Changing an antibody against a DUF1659 protein

The target was a DUF1659 domain-containing protein from Anaeromicrobium, possibly a single domain of it.

Target sequence: MINMAVTSQSKSTKFKIVYSLGLDKDGKEVKKTKTYSNLKHNASNEDVYAVASSLIGLQSNTALEVAKLNESELISE

Starting antibody Fv, with heavy (HC) and light (LC) chains each numbered sequentially: VH: QVQLQQSAAELARPGASVKMSCKASGYTFTGDHIHWIKQRPGQGLEWIGYILPALGKTEYNQKFRDKTTLTADKSSSTAYMQLSSLTSEDSAVYYCARENVIGSYIAYWGQGTLVTVSA VL: QAVVTQESALTTSPGETVTLTCRSSTGIVASSVSPNWVQEKPDHLFTGLIGGVSYRVPGVPARFSGSLIGDKAALTITGAQTEDEAIYFCALKHKPHRVFGGGTKLTVL

Predicted complex (target, then binder):
Amino acid sequence: MINMAVTSQSKSTKFKIVYSLGLDKDGKEVKKTKTYSNLKHNASNEDVYAVASSLIGLQSNTALEVAKLNESELISE
Amino acid sequence: QVQLQQSAAELARPGASVKMSCKASGYTFTGDHIHWIKQRPGQGLEWIGYILPALGKTEYNQKFRDKTTLTADKSSSTAYMQLSSLTSEDSAVYYCARENVIGSYIAYWGQGTLVTVSA
Amino acid sequence: QAVVTQESALTTSPGETVTLTCRSSTGIVASSVSPNWVQEKPDHLFTGLIGGVSYRVPGVPARFSGSLIGDKAALTITGAQTEDEAIYFCALKHKPHRVFGGGTKLTVL
């Protein structure tokens, strides 16, 4: 009986920054997400955070979150 | 616990330069900003600029751009500010402060470095 | 350059609620200028309290809260304590600059 394994291979890394745009007329926080692609799949957490921090510093809205997004391809052999 | 330890007071003559330090402990230089703030006696606070030590990237208040140079040494977790061409207007206490970029809060301040410029 | 204005002094009593305000010469203080509140105690002891509009710095007592009231940023101390006697600065982010207010001296009698 053949057991098929599914492995994963890292493909790309992206990161996102979630900004507060202030309150709407009902007092609810308005958020905007910016996603940045074209990072190498092995980009370190420290490097991603430093780049995000640099981008945050170039604008005045409060950053609420920085997240690293990893994409992996699933391969059946 | 985050702490910022600043260098000792400086006494200088007009036209000289001074370089002060801000040593961080309780964290390593990540992606947070180190701000520098000036306080003259009986006056409020003036923002000088910041450095992002992870990348060596700086932003300056235009008022201080020709007066100050911000640098950092990641291996020693130390940020530096150099003041050039000193005048009596530069006599003040200078603070470094760490900003957490998530939430945009400047929580941790150094104890200040007093600079006195006299003839 | 923007001018940030705060009350020069306020007096309150232990247990009372007091609100400090922060106004900008450029108009309405919105979350987009990321208001910050900083406390100065004797011997130049500075501590950050609030970031953004209402983000309380970890470890800051819950009696401190930040908000927007009308066209201003506000710092409210609910149930003031004698140890809250200090000077309070607000700072606004007017890209790329930070602009500090003149500070409010809070007396707790």

All structures here, and every gain, loss or tie, were computed rather than measured.

The first design combined HC Leu55Ala and Gly103Pro. Leu55 had rested against target Ala50, and Gly103 had shared a backbone hydrogen bond with target Ala63. The predicted interface was about as stable as before, so the starting antibody stayed the parent. Proline, which has no backbone NH, lost that bond, and the antibody shifted. HC His33 traded its bonds to target Ser53 for contact with target Gly57, perhaps in compensation.

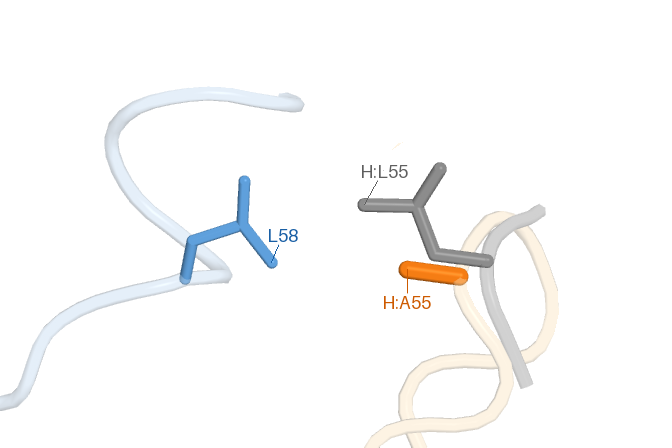
HC Leu55Ala near target Leu58, with the old binder laid onto the new pose, the old side chain gray, the new one orange and target residues blue. These views use one predicted model apiece and draw its polar contacts as dashes; some don't hold up in repeat predictions, and the text doesn't count them.

Next came HC Gly31Arg and Tyr50Ser with LC Ser31Pro. The old residues had hydrogen-bonded to target Ser53, Gly57 and Gly22, respectively. This design was predicted to underperform the parent. Its position on the target was too uncertain to read contacts from, leaving the cause open.

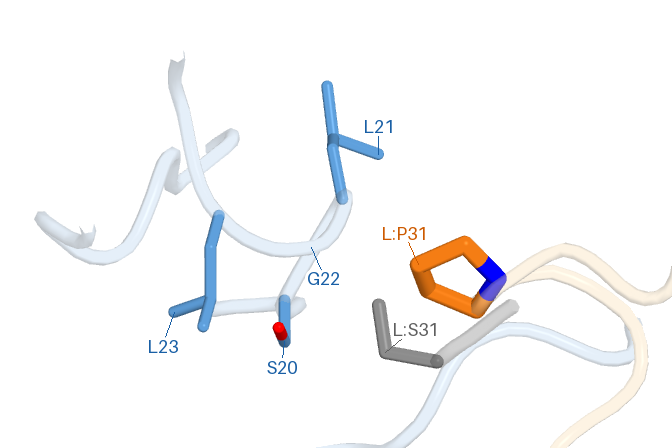
LC Ser31Pro with target Ser20, Leu21, Gly22 and Leu23.

LC Ser32Gly, Val33His and Ser54Arg followed. Ser32 had bonded through its backbone to target Ser60, Val33 had grazed the same residue, and Ser54 had no lasting contact. In the model, the changes seemed to favor complex formation, and this design became the parent. Arg54 lay against target Leu23 and formed a salt bridge with target Glu29, while Gly32 and His33 offered little contact. Several hydrogen bonds disappeared, so the arginine was the likeliest source of the gain, though it was not tested alone.

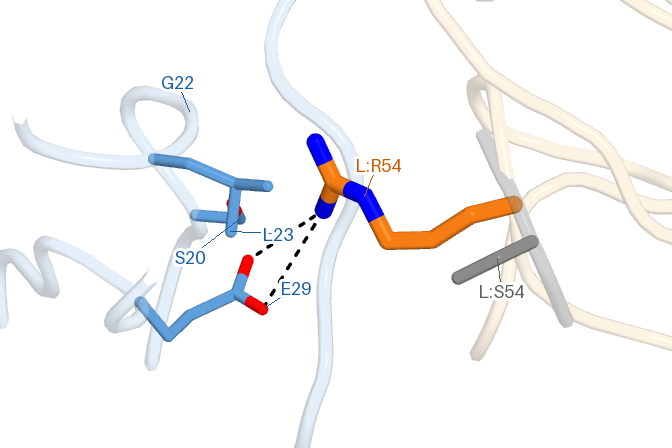
LC Ser54Arg with target Ser20, Gly22, Leu23 and Glu29.

LC Gly52Arg and Arg54Leu replaced a glycine that brushed target Thr62 and the arginine at target Leu23 and Glu29. When modeled, the complex was greatly destabilized. No reliable pose emerged, but leucine cannot form a salt bridge, and arginine may have been too bulky at 52.

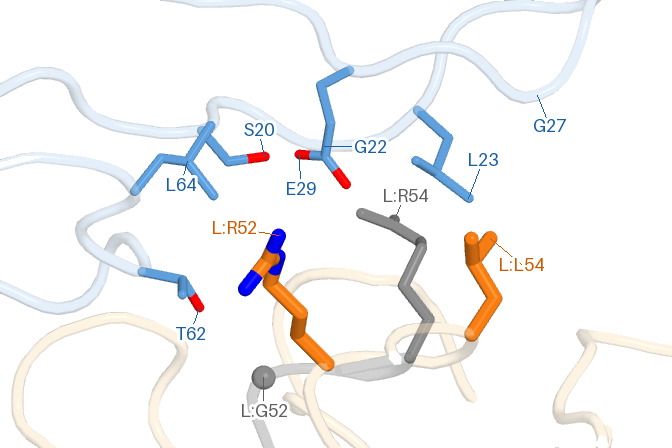
LC Arg54Leu and Gly52Arg with target residues including Leu23, Glu29 and Thr62.

HC Leu52Phe altered a residue nestled against target Ser53 and Ser54, while LC Arg54Lys altered the partner of target Leu23 and Glu29. Predicted binding ended up worse. Phe52 sat against target Ser54 and Gly57, and nearby HC Leu55 and Lys57 lost their contacts. Lys54 held nothing steadily, suggesting that positive charge could not stand in for arginine's reach and broad tip.

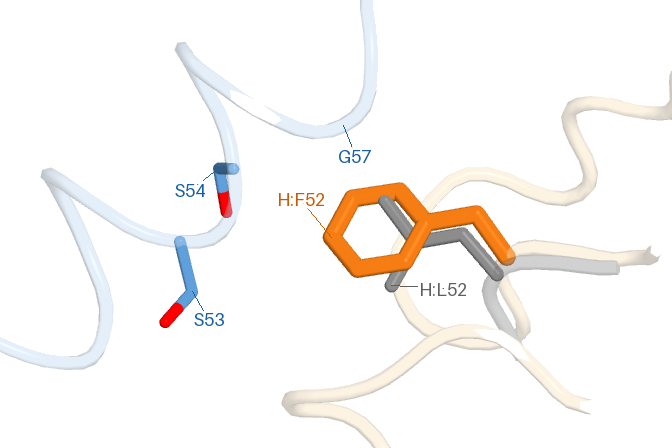
HC Leu52Phe with target Ser53, Ser54 and Gly57, the old binder laid onto the new pose.

Another design joined HC Gly103Ala to LC Gly52Ser and Arg54Leu, at positions touching target Ala63, Thr62 and the Leu23/Glu29 pair, respectively. The interaction was predicted to be disfavored. Ala103 kept the backbone bond and Ser52 gained a hydrogen bond to target Thr62. However, Leu54 found no steady partner and LC Tyr55 came off Thr62, losses that probably outweighed the gain.

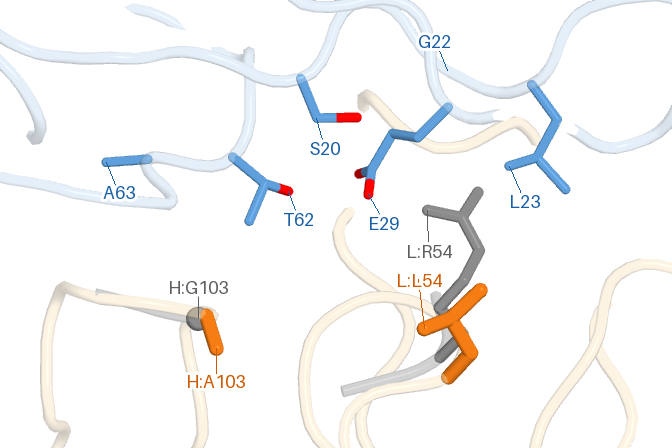
LC Arg54Leu and HC Gly103Ala with target residues including Leu23, Glu29 and Ala63.

HC Tyr50Thr was then tried with LC Ser31Arg and Tyr55Gly. Tyr50 and Ser31 had only skimmed target Gly57 and Ser60, whereas Tyr55 had hydrogen-bonded to target Glu29 and covered Thr62 and Leu64. The modeled interface was much less stable. Arg31 bonded to target Leu21 and Asn61, but Thr50 and Gly55 made no lasting contact, and LC Lys93 lost its bond to target Gln59. Removing Tyr55's ring and hydroxyl was plausibly the main cost.

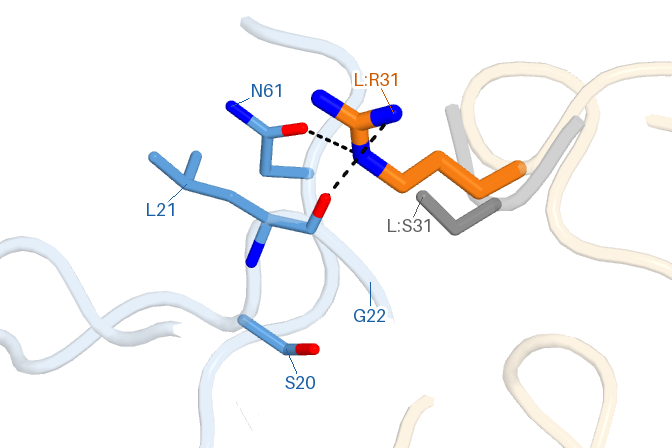
LC Ser31Arg with target Ser20, Leu21, Gly22 and Asn61.

Of the residues replaced in HC Phe29Ser, Lys57Leu and Tyr105Arg, only Lys57 had a steady contact, a hydrogen bond to target Ser54. The design was computed to outperform the parent and took its place. Ser29 and Leu57 merely grazed target Tyr49 and Ser54, and Arg105 held no target residue, so the contacts did not explain the gain.

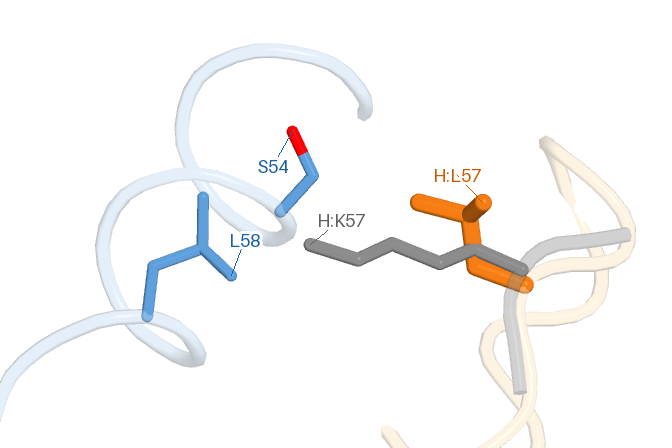
HC Lys57Leu with target Ser54 and Leu58.

HC Gly31Gln came with LC Arg54His and Tyr55His. Gly31 had bonded through its backbone to target Ser53, while the LC pair had engaged target Leu23, Glu29, Thr62 and Leu64. The prediction was that these changes disfavored complex formation. Gln31 kept its backbone bond and added contacts with target Glu46, Tyr49 and Ala50. His54 still touched Leu23 but made only a hydrogen bond to Glu29, and His55 hardly reached its partners. Shorter, mostly neutral histidines probably served this patch poorly.

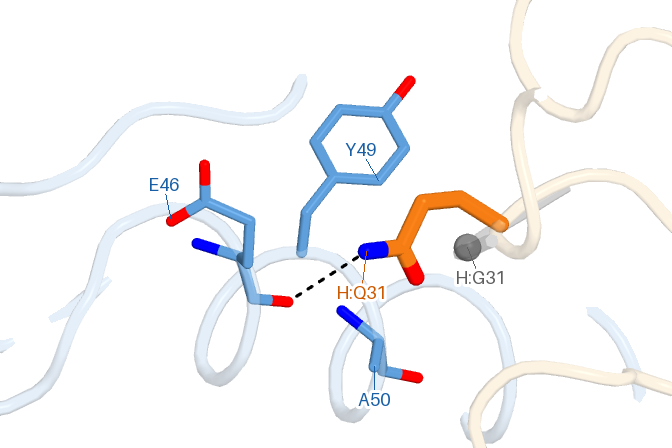
HC Gly31Gln with target Glu46, Tyr49 and Ala50.

HC Ser104Thr, LC Ser31Pro and LC Gly32Tyr all replaced lightly engaged residues: Ser104 by target Thr62, Ser31 by target Leu21, Gly22, Ser60 and Thr62, and Gly32 by Ser60. The modeled complex was strongly destabilized. Pro31 lost touch with the target, and the other two gained nothing. Such small contact changes explained little, though proline and tyrosine may have strained the LC loop.

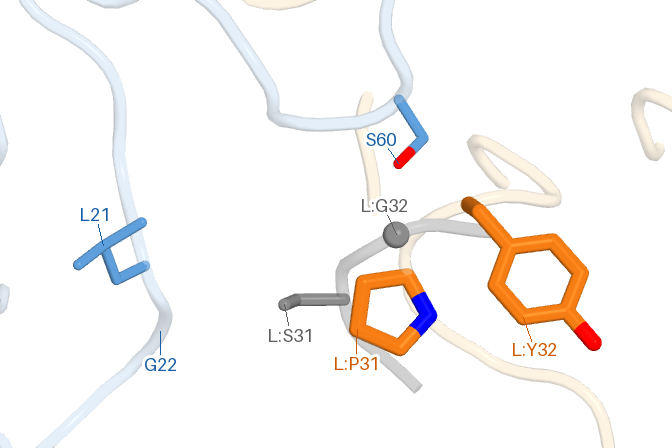
LC Ser31Pro and Gly32Tyr with target Leu21, Gly22 and Ser60.

Then came HC Gly103Tyr and LC Lys95Gly. Gly103 had its backbone bond to target Ala63, and Lys95 had lain along target Leu58 and Gln59, bonding to the Leu58 backbone. Predicted binding improved, making this the parent. Tyr103 kept the bond and added packing against target Leu64. Gly95 retained only faint contacts, but LC Ser31 gained bonds to the backbone of target Leu21 and Gly22, and LC Gly32 bonded to target Ser60. The ring may have covered a hydrophobic spot while the glycine let the LC settle, but their effects could not be separated.

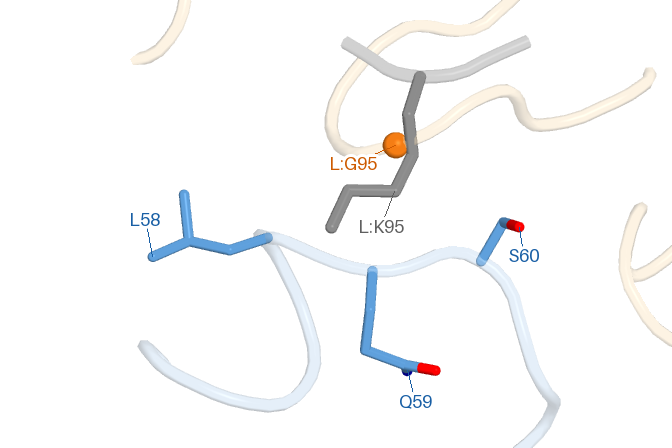
LC Lys95Gly with target Leu58, Gln59 and Ser60, the old binder laid onto the new pose.

HC Leu55Ser was combined with LC Ser31Gly and Lys93Gly. Leu55 had leaned on target Ala50, Ser31 had bonded to the backbone of target Leu21 and Gly22, and Lys93 to that of target Ile56 and Gln59. The computed interaction was heavily disfavored. All three replacements made only glancing contact, and HC His33 lost a bond to target Ser53. New contacts elsewhere apparently could not replace the missing hydrogen-bond donors.

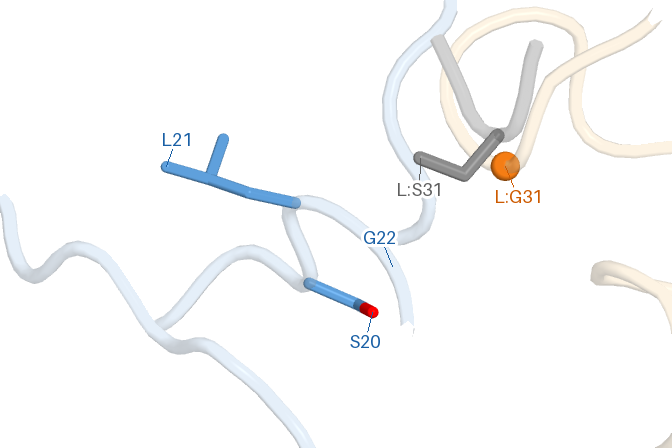
LC Ser31Gly with target Ser20, Leu21 and Gly22.

HC Leu52Lys and Leu57Met changed the leucine pressed against target Ser53 and Ser54 and the one brushing Ser54. The predicted interface was far less stable. Lys52 scarcely touched the serines, Met57 had no steady partner, and HC His33 lost its bonds to target Ser53. A flexible, charged side chain probably fitted this helix face less well than leucine.

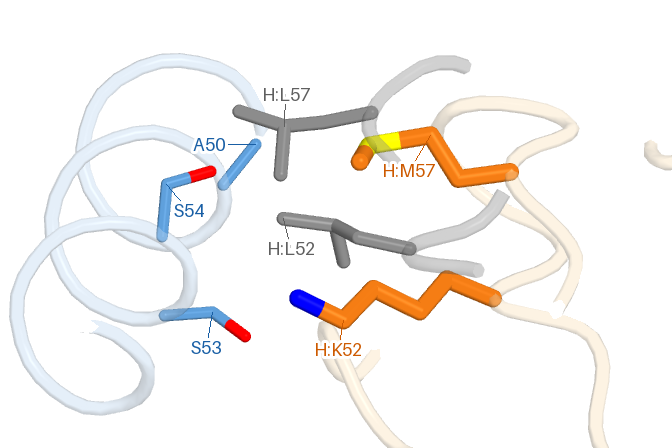
HC Leu52Lys and Leu57Met with target Ala50, Ser53 and Ser54.

HC Ser104Thr returned alongside LC Gly52Leu and Pro96Thr. Ser104 and Gly52 had both skimmed target Thr62, and Pro96 had sat against target Leu58. In the prediction, the design fell far short of the parent. Thr104 and Leu52 both engaged Thr62, but Thr96 left Leu58, LC Ser31 lost its bonds, and HC His33 lost one to target Ser53. Extra bulk around Thr62 may have displaced these contacts.

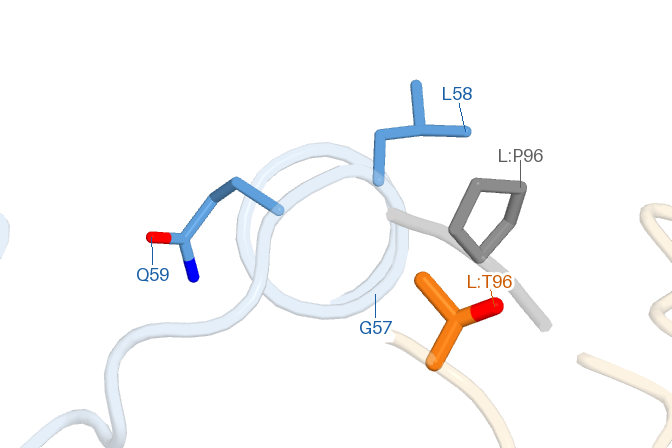
LC Pro96Thr with target Gly57, Leu58 and Gln59.

HC Asn100Asp and LC Gly52Asp replaced residues in slight contact with target Tyr49 and Thr62, respectively. The modeled complex was sharply destabilized. Asp100 had no steady partner. Asp52 bonded to Thr62, but LC Ser31, Gly32 and Ser34 lost bonds to target Leu21, Ser60 and Thr62. Crowding, or the cost of burying negative charge, may have been responsible.

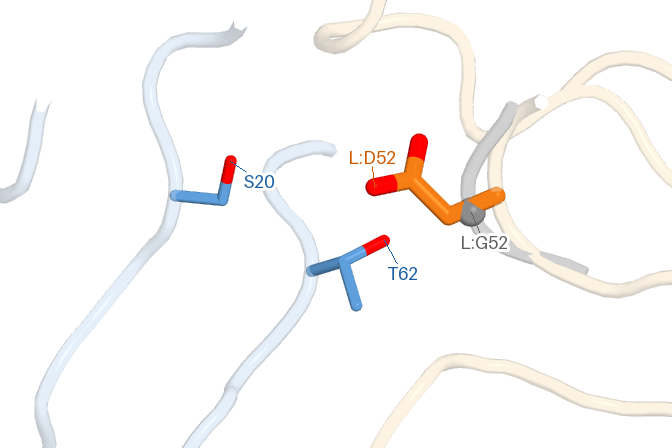
LC Gly52Asp with target Ser20 and Thr62.

The best design overall carried HC Phe29Ser, Lys57Leu, Gly103Tyr and Tyr105Arg with LC Ser32Gly, Val33His, Ser54Arg and Lys95Gly. It was predicted to bind far better than the starting antibody, with a confidently modeled interface.

Final sequence: VH: QVQLQQSAAELARPGASVKMSCKASGYTSTGDHIHWIKQRPGQGLEWIGYILPALGLTEYNQKFRDKTTLTADKSSSTAYMQLSSLTSEDSAVYYCARENVIYSRIAYWGQGTLVTVSA VL: QAVVTQESALTTSPGETVTLTCRSSTGIVASGHSPNWVQEKPDHLFTGLIGGVRYRVPGVPARFSGSLIGDKAALTITGAQTEDEAIYFCALKHGPHRVFGGGTKLTVL

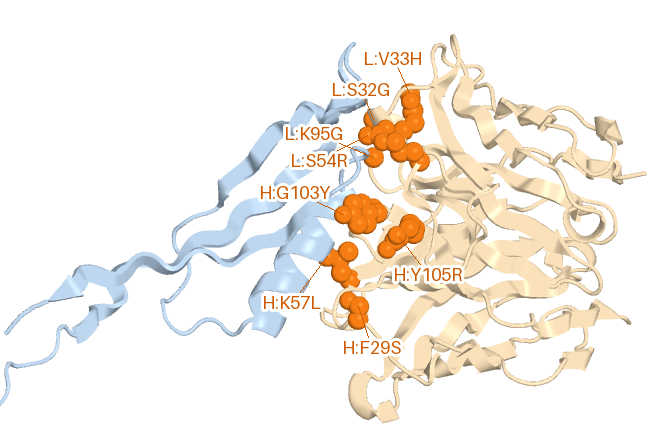
The whole final complex, with the target pale blue, the binder pale orange and side chains that differ from the start as orange spheres.

The predictions favored a binder that spanned the target's helix, loop and strands. On the helix around target Ala50 to Gly57, that meant hydrogen bonds from HC His33 and Tyr50, with nonpolar packing from HC Leu52, Leu55 and Val101. Along the following loop and beside target Leu21 and Gly22, it meant donors to the target backbone from LC Ser31, Ser34 and Lys93, with LC Pro96 against target Leu58. On the strands, the favored arrangement had LC Arg54 and Tyr55 sharing target Glu29, and HC Ile102 and Tyr103 covering target Leu64.

Although changes were never tested singly, the predictions argued against replacing LC Arg54, even with lysine, or shrinking LC Tyr55. They also disfavored designs that altered LC Ser31, put phenylalanine or lysine at HC 52, or enlarged LC Gly52 or HC Ser104 beside target Thr62, even when that added a contact.